The target is the ribonuclease VapC from an Anaerolineae bacterium.

Target sequence: MTVLVDTSLLLAYAFARDSNHTAASKAVRASSGDTRIVPAPVLTELFYMVMVRLNYERAIQVFASTRAAFEIAALTESDMVRMQAIMEQYRDARFDYTDTAIMAVSERLNVTKILTFDHRDFSIFRPRHCNFLELLP

Starting antibody Fv, numbered sequentially along each chain: VH: EVQLQQSGAELVRPGASVKLSCTTSGFIYTFNYLHWVKQRPEQGLEWIGRLEPSNGKTKYDPKFQGKATITVDTSSNTAYLHLSSLTSEDTAVYYCDGFIFFYPIEYWGPGTSVTVSS VL: DIVMTQSPSSLTVTTGEKVTMTCKSSQSLYDKDLKSSYLTWYQQKPGQSPKLLIYWGDSRQSGVPDRFTGSGSGTDFTLSISGVQAEDLAVYYCQNLQNGILTFGAGTKLELK

Co-folded model of the target and the binder:
Amino acid sequence: MTVLVDTSLLLAYAFARDSNHTAASKAVRASSGDTRIVPAPVLTELFYMVMVRLNYERAIQVFASTRAAFEIAALTESDMVRMQAIMEQYRDARFDYTDTAIMAVSERLNVTKILTFDHRDFSIFRPRHCNFLELLP
Amino acid sequence: EVQLQQSGAELVRPGASVKLSCTTSGFIYTFNYLHWVKQRPEQGLEWIGRLEPSNGKTKYDPKFQGKATITVDTSSNTAYLHLSSLTSEDTAVYYCDGFIFFYPIEYWGPGTSVTVSS
Amino acid sequence: DIVMTQSPSSLTVTTGEKVTMTCKSSQSLYDKDLKSSYLTWYQQKPGQSPKLLIYWGDSRQSGVPDRFTGSGSGTDFTLSISGVQAEDLAVYYCQNLQNGILTFGAGTKLELK
Repeated sequence: MTVLVDTSLLLAYAFARDSNHTAASKAVRASSGDTRIVPAPVLTELFYMVMVRLNYERAIQVFASTRAAFEIAALTESDMVRMQAIMEQYRDARFDYTDTAIMAVSERLNVTKILTFDHRDFSIFRPRHCNFLELLP
Repeated sequence: EVQLQQSGAELVRPGASVKLSCTTSGFIYTFNYLHWVKQRPEQGLEWIGRLEPSNGKTKYDPKFQGKATITVDTSSNTAYLHLSSLTSEDTAVYYCDGFIFFYPIEYWGPGTSVTVSS
Repeated sequence: DIVMTQSPSSLTVTTGEKVTMTCKSSQSLYDKDLKSSYLTWYQQKPGQSPKLLIYWGDSRQSGVPDRFTGSGSGTDFTLSISGVQAEDLAVYYCQNLQNGILTFGAGTKLELK
């Protein structure tokens, strides 16, 4: 099985003092037999947030650790076309770039599970490849 | 899933050298550190040294300076521990331990038994 | 060089008892960015590789039973097992991870009656 991982999960997993750290760790352990994919925009967002909140050295360390623990997926042109369509279809939800990237990549890779703490946006989205995305934890 | 595999048991003579391997199913250079740890029979854990796979830098416990050499071949995703001038004190299990700092993920190899016997 | 001192060297207890073991570092292991200490607790059962129980002083690894509790910060650390079970027979090591150097304590051997 394959799962996608978003920024909220990675931040919680990376930092022991995050209120969601235990839940993030359990979700990652429960998916240990799965392929765990981080779309490239998620890695970009993660790096930026660590750099701003702490410092550049810690951002480098989180970047290296994320590449070690997870597979990184680049966006394709077809993903970007699909992202724009999702943005236009769901204007009222105001999905950000990273959310729409995860949504598009889930459809392209036929992935139905997302590891995230941001359930609201993903629960609004109705994917083309399944009835709804399974959001964990 | 990432796993560390270690080379098979070694039976070697005093004065000889041995080269142990630790191979990952993923990319070895993405670990922050890869450590080698010695455990003599019914004794505690001793750190030998570490490798930073991304840049090849190593650091050793002073007790193992001159005894141990750690190297890496990133094309085969394999780290090596070379032990020289073997004595009975080198009879031990040797573990590799791959560490990813910010995600509390650690992968221990199963250990390689080295027996130094005349 | 950081020295890790564990005590006691061994414990003999019956199932259901609470056990406590300590680890003292010669230098502070605290990291202000992480708000955590570079202290790891391992369990090693006979014939097995070490298993990570507690990382960063007090954080339980996923899949480790709730009866294992790490506490302390800086230089003084404690591992407690509430309601010891037969499968807890092992040697417990503390380990400093600061600056990518591993320093192990000598271990605390847990024996069951």

All structures and binding outcomes here are computed predictions, not measurements.

The first step pairs two light-chain swaps, aspartate 31 to phenylalanine and serine 62 to asparagine. Asp31 forms a salt bridge with target Arg58, while Ser62 rests against target Arg29 and makes a backbone hydrogen bond to it. The prediction suggests far poorer binding than the starting design, which remains the incumbent. No reliable bound structure emerges. Phenylalanine cannot pair with arginine's positive charge, but either swap could be responsible.

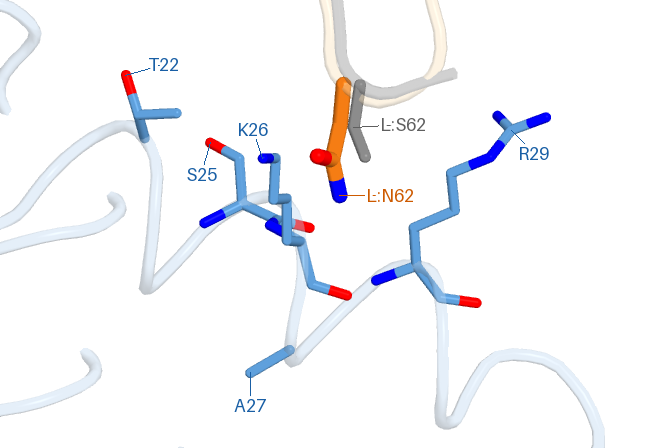
Light serine 62 to asparagine, overlaid on the earlier pose near target Lys26 and Arg29, with the old side chain gray, the new one orange and target residues blue. In every panel, a dashed line is a polar contact in that particular model; the text goes by what most predictions agree on, which may be fewer bonds.

Next come heavy tyrosine 103 to isoleucine and light aspartate 33 to glutamate. Tyr103 sits among target Tyr13, Ala14, Ser65, Thr66 and Phe70, hydrogen-bonding to Thr66, and Asp33 makes another salt bridge to Arg58. Carrying both, the antibody is predicted to be a far weaker binder than the incumbent. Its placement is uncertain. Glutamate keeps the charge, whereas isoleucine gives up both ring and hydroxyl, making it the likelier cause.

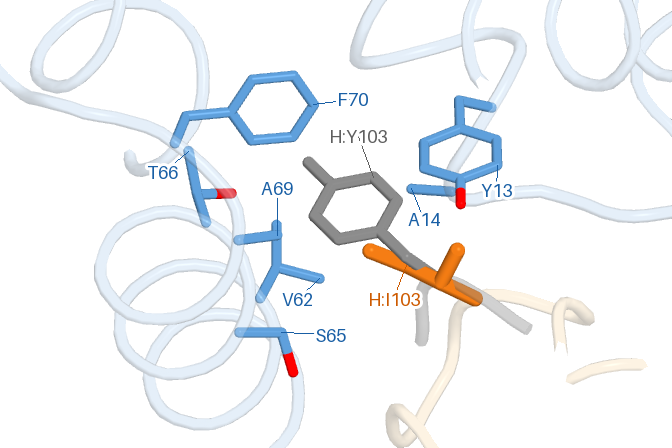
Heavy tyrosine 103 to isoleucine, with target Tyr13, Ala14, Thr66 and Phe70.

Light tyrosine 55 to asparagine alters a framework residue that leans on target His21 and hydrogen-bonds to it. Predicted affinity worsens. Asn55 has no lasting contact, probably because it is too short. New hydrogen bonds from light Tyr38 to target Arg58 and light Ser59 to His21 apparently do not compensate.

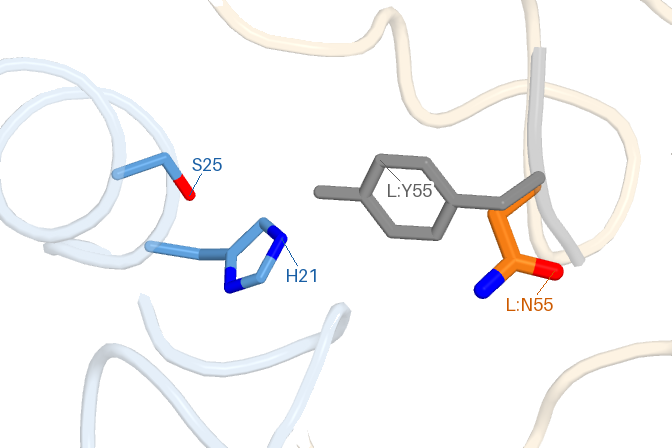
Light tyrosine 55 to asparagine, with target His21 and Ser25.

Heavy phenylalanine 102 to methionine changes a CDR-H3 residue that lies against target Phe15, Arg58, Gln61 and Val62, with a backbone hydrogen bond to Ser65. This variant is predicted to bind less strongly. Methionine keeps all of these contacts except Arg58, which light Leu34 now touches, and heavy Pro104 loses target Tyr13. A flexible chain may fill this spot less well than a flat, rigid ring.

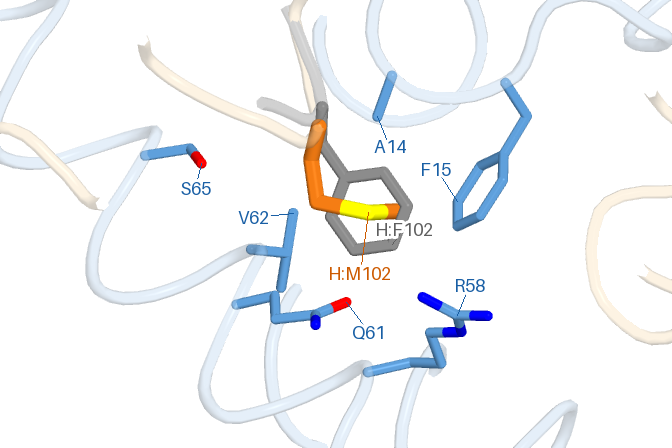
Heavy phenylalanine 102 to methionine, with target Phe15, Arg58, Gln61 and Val62.

The following step combines heavy isoleucine 100 to phenylalanine with heavy phenylalanine 102 to tyrosine. Ile100 nestles against target Ser65, Ala68 and Ala69, and Phe102 occupies the patch just described. Binding is expected to fall far below the incumbent's. The model finds no convincing arrangement. Both swaps add bulk, so crowding is plausible, but their effects cannot be separated.

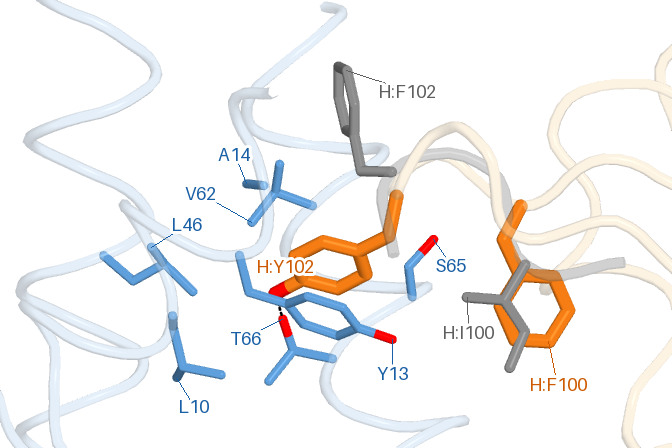
Heavy isoleucine 100 to phenylalanine and phenylalanine 102 to tyrosine, with target Tyr13, Ala14, Val62 and Ser65.

Heavy isoleucine 100 to tyrosine changes only the residue facing Ser65 and the two alanines. The predicted result: a far worse binder. Again there is no trustworthy complex. Such small target residues let the helix come close, probably leaving too little room for either aromatic ring tried here.

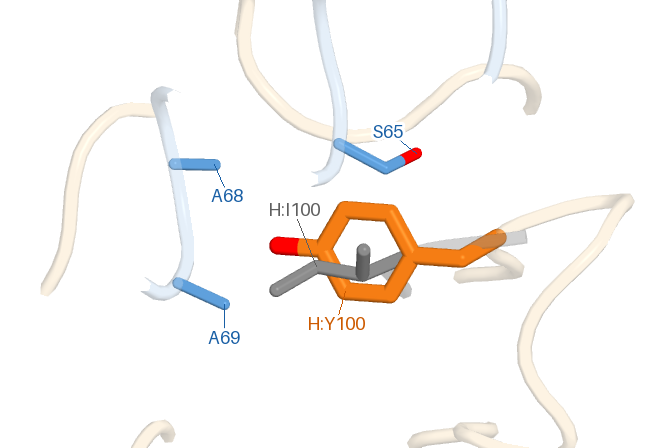
Heavy isoleucine 100 to tyrosine, with target Ser65, Ala68 and Ala69.

Heavy tyrosine 29 to tryptophan involves a CDR-H1 residue with no consistent target contact. Computed binding is essentially unchanged, and the incumbent stays. Tryptophan finds no partner either. Heavy Phe102 slips off target Arg58 at no evident cost, so that same loss may not explain methionine's result.

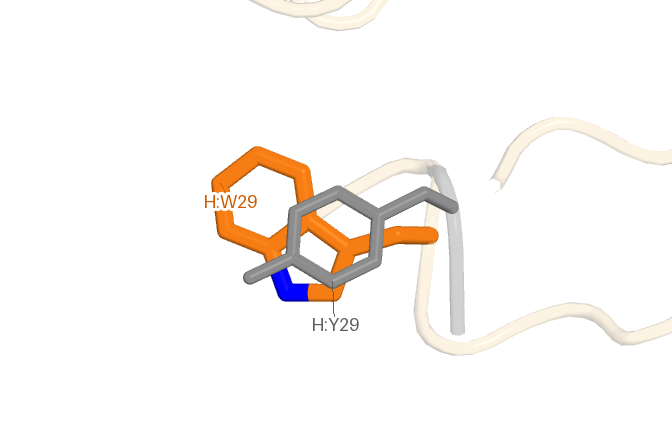
Heavy tyrosine 29 to tryptophan, with the old binder overlaid on the new pose and no target residue close enough to draw.

Heavy asparagine 32 to threonine swaps a residue that only grazes target Ala64 and Ser65. With it, the antibody is modelled as a stronger binder, and it becomes the incumbent. Thr32 merely brushes Ser65, and heavy Phe102 loses its backbone hydrogen bond to that residue. The contacts do not explain the gain.

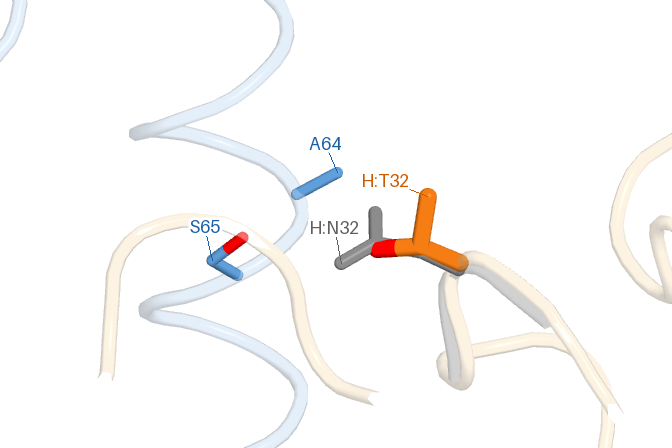
Heavy asparagine 32 to threonine, with target Ala64 and Ser65.

Light tyrosine 55 to valine now accompanies light serine 62 to asparagine, changing the residues that hold target His21 and Arg29, respectively. Predicted affinity worsens sharply, and no dependable pose results. Valine, like asparagine before it, lacks the tyrosine's reach and ring. Asn62 has appeared in two poor pairs but never alone, so its share is unknown.

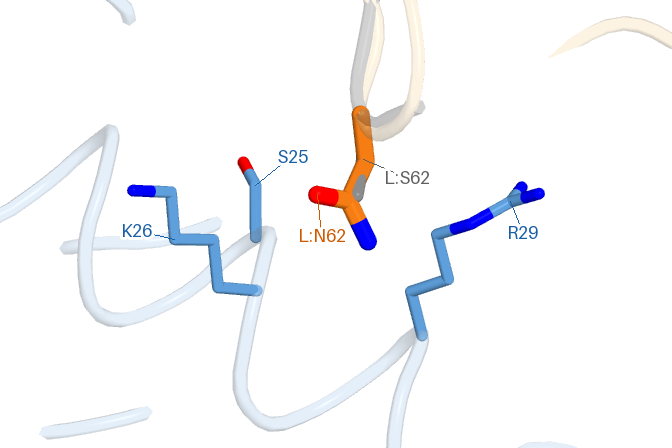
Light serine 62 to asparagine, overlaid on the earlier pose near target Ser25, Lys26 and Arg29.

Heavy tyrosine 103 to leucine revisits the residue bonded to target Thr66, which in this incumbent also touches Tyr13, Ala14, Ser65, Ala69 and Phe70. The variant is predicted to bind far less strongly. Leucine retains Tyr13, Ala14 and Ser65 but loses the rest, including the hydrogen bond. Together with the isoleucine result, this suggests the pocket needs tyrosine's length and polar tip as well as a hydrophobic surface.

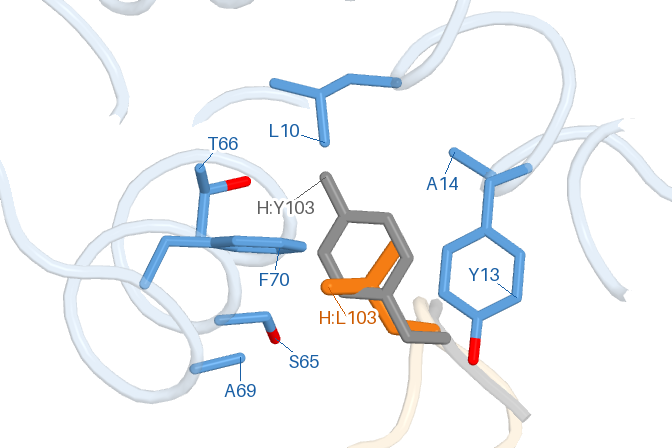
Heavy tyrosine 103 to leucine, with target Tyr13, Ala14, Ser65, Thr66, Ala69 and Phe70.

Light aspartate 31 to glutamine changes one of the two salt-bridge partners of target Arg58. Binding is expected to drop steeply relative to the incumbent. The antibody has no well-defined position on the target. Glutamine is polar but, like the earlier phenylalanine, uncharged, which points to the negative charge as important.

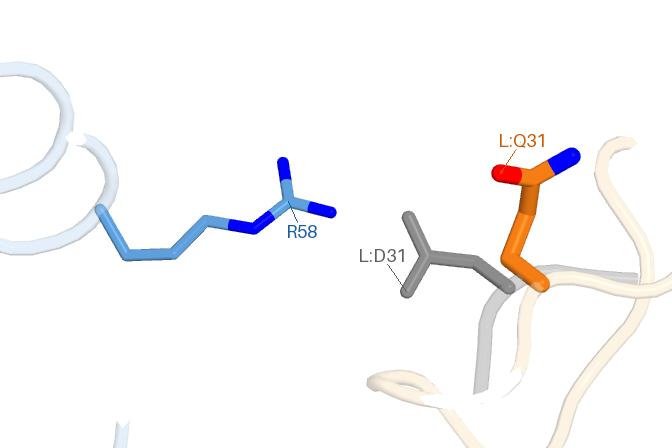
Light aspartate 31 to glutamine, overlaid on the earlier pose near target Arg58.

Light serine 36 to histidine replaces a CDR-L1 residue that hydrogen-bonds to target Arg17. The prediction: a better binder, and the new incumbent. His36 gives up that bond and just skims target Ala16, but light Trp56 gains contact with target Ala14 and His21. The benefit may be indirect, with histidine helping to seat the tryptophan.

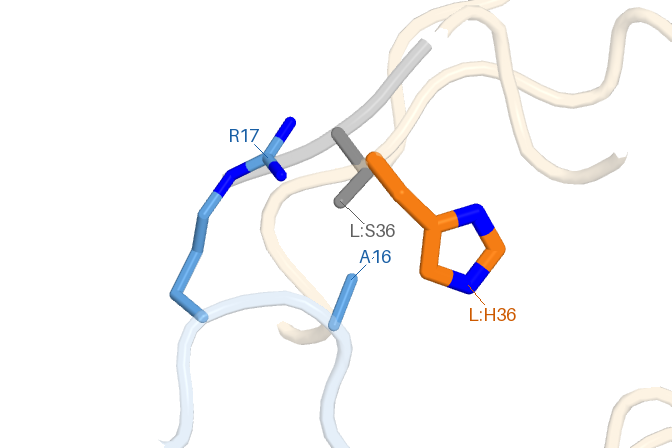
Light serine 36 to histidine, with target Ala16 and Arg17.

Heavy isoleucine 28 to asparagine comes with light serine 59 to isoleucine. Ile28 has no stable contact, and Ser59 only brushes target Ala16 and His21. Modelling suggests better binding, so both swaps are carried forward. Ile59 sits firmly against those two residues, while Asn28 lightly touches target Asp34, Thr35, Arg36, Ala68 and Ala69. Nearby, heavy Tyr29 now hydrogen-bonds to target Arg36 and meets Ala69, and heavy Thr30 bonds backbone to backbone with Ala68, although light Ser62 loosens from Arg29. Fuller hydrophobic contact and a better-seated CDR-H1 could both contribute, and neither swap can be credited alone.

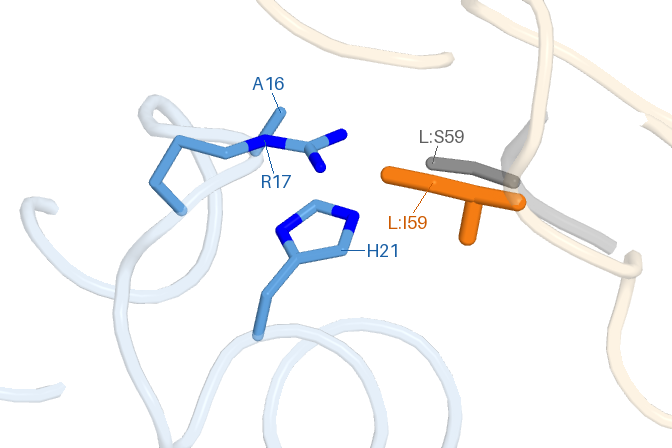
Light serine 59 to isoleucine, with target Ala16, Arg17 and His21.

Heavy tyrosine 29 to lysine is paired with light serine 62 to threonine. Tyr29 now engages target Arg36 and Ala69, whereas Ser62 grazes Lys26 and Arg29. This antibody is expected to bind about as well as the incumbent, which stays. Lys29 moves to target Ala68, Phe70 and Glu71, hydrogen-bonding to the Phe70 backbone, and Thr62 presses closer to Lys26 and Arg29. However, heavy Thr30 loses its bond to Ala68, and light Tyr55 loses one to target Ser25. Gains and losses may cancel.

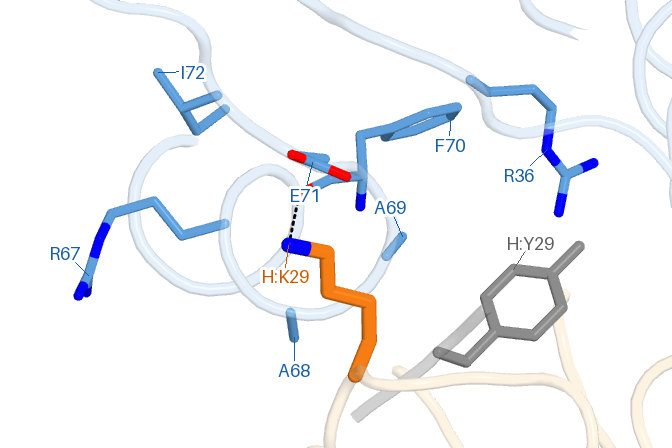
Heavy tyrosine 29 to lysine, with target Arg36, Ala68, Phe70 and Glu71.

Heavy phenylalanine 31 to tyrosine adds a hydroxyl to a residue with no regular target contact. Predicted affinity is roughly maintained, and the swap is not kept. Tyr31 lies against target Arg67 and hydrogen-bonds to it. Such a bond at the interface's edge may do little more than replace one with water.

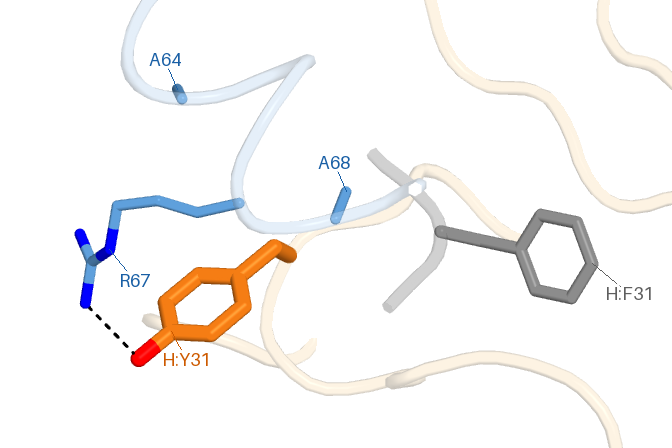
Heavy phenylalanine 31 to tyrosine, with the old binder overlaid on the new pose near target Ala64, Arg67 and Ala68.

The best design overall carries heavy isoleucine 28 to asparagine, heavy asparagine 32 to threonine, light serine 36 to histidine and light serine 59 to isoleucine. It is predicted to bind far better than the start, with a confidently modelled interface.

Its sequence: VH: EVQLQQSGAELVRPGASVKLSCTTSGFNYTFTYLHWVKQRPEQGLEWIGRLEPSNGKTKYDPKFQGKATITVDTSSNTAYLHLSSLTSEDTAVYYCDGFIFFYPIEYWGPGTSVTVSS VL: DIVMTQSPSSLTVTTGEKVTMTCKSSQSLYDKDLKHSYLTWYQQKPGQSPKLLIYWGDIRQSGVPDRFTGSGSGTDFTLSISGVQAEDLAVYYCQNLQNGILTFGAGTKLELK

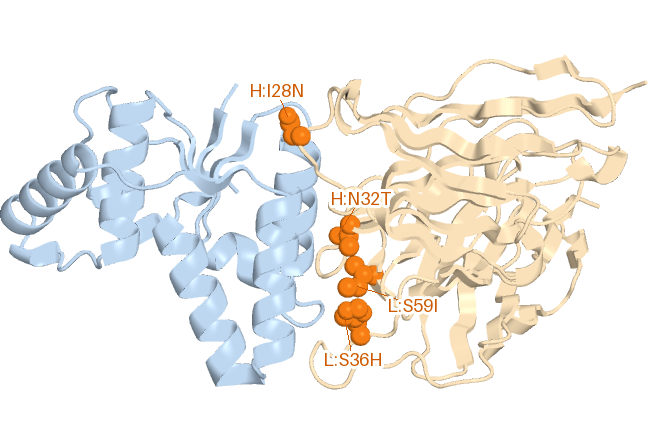
The whole final complex, with the target pale blue, the binder pale orange and side chains that differ from the start as orange spheres.

Against this target, the predictions favor preserving the CDR-H3 core. That means a compact hydrophobic side chain at heavy 100 against target Ser65, Ala68 and Ala69, phenylalanine at heavy 102 by Phe15 and Val62, and tyrosine at heavy 103 reaching Thr66. On the light chain, they favor aspartate 31 facing target Arg58, alongside aspartate 33, which was never changed alone. They also favor tyrosine at light 55 against target His21.

The predicted gains come from around this core: threonine at heavy 32, histidine at light 36, and asparagine at heavy 28 together with isoleucine at light 59. Heavy 29 and 31 appear tolerant, and extra hydrogen bonds there bring no clear benefit. The models argue against a ring at heavy 100, an aliphatic replacement at heavy 102 or 103, a neutral residue at light 31 and a short side chain at light 55.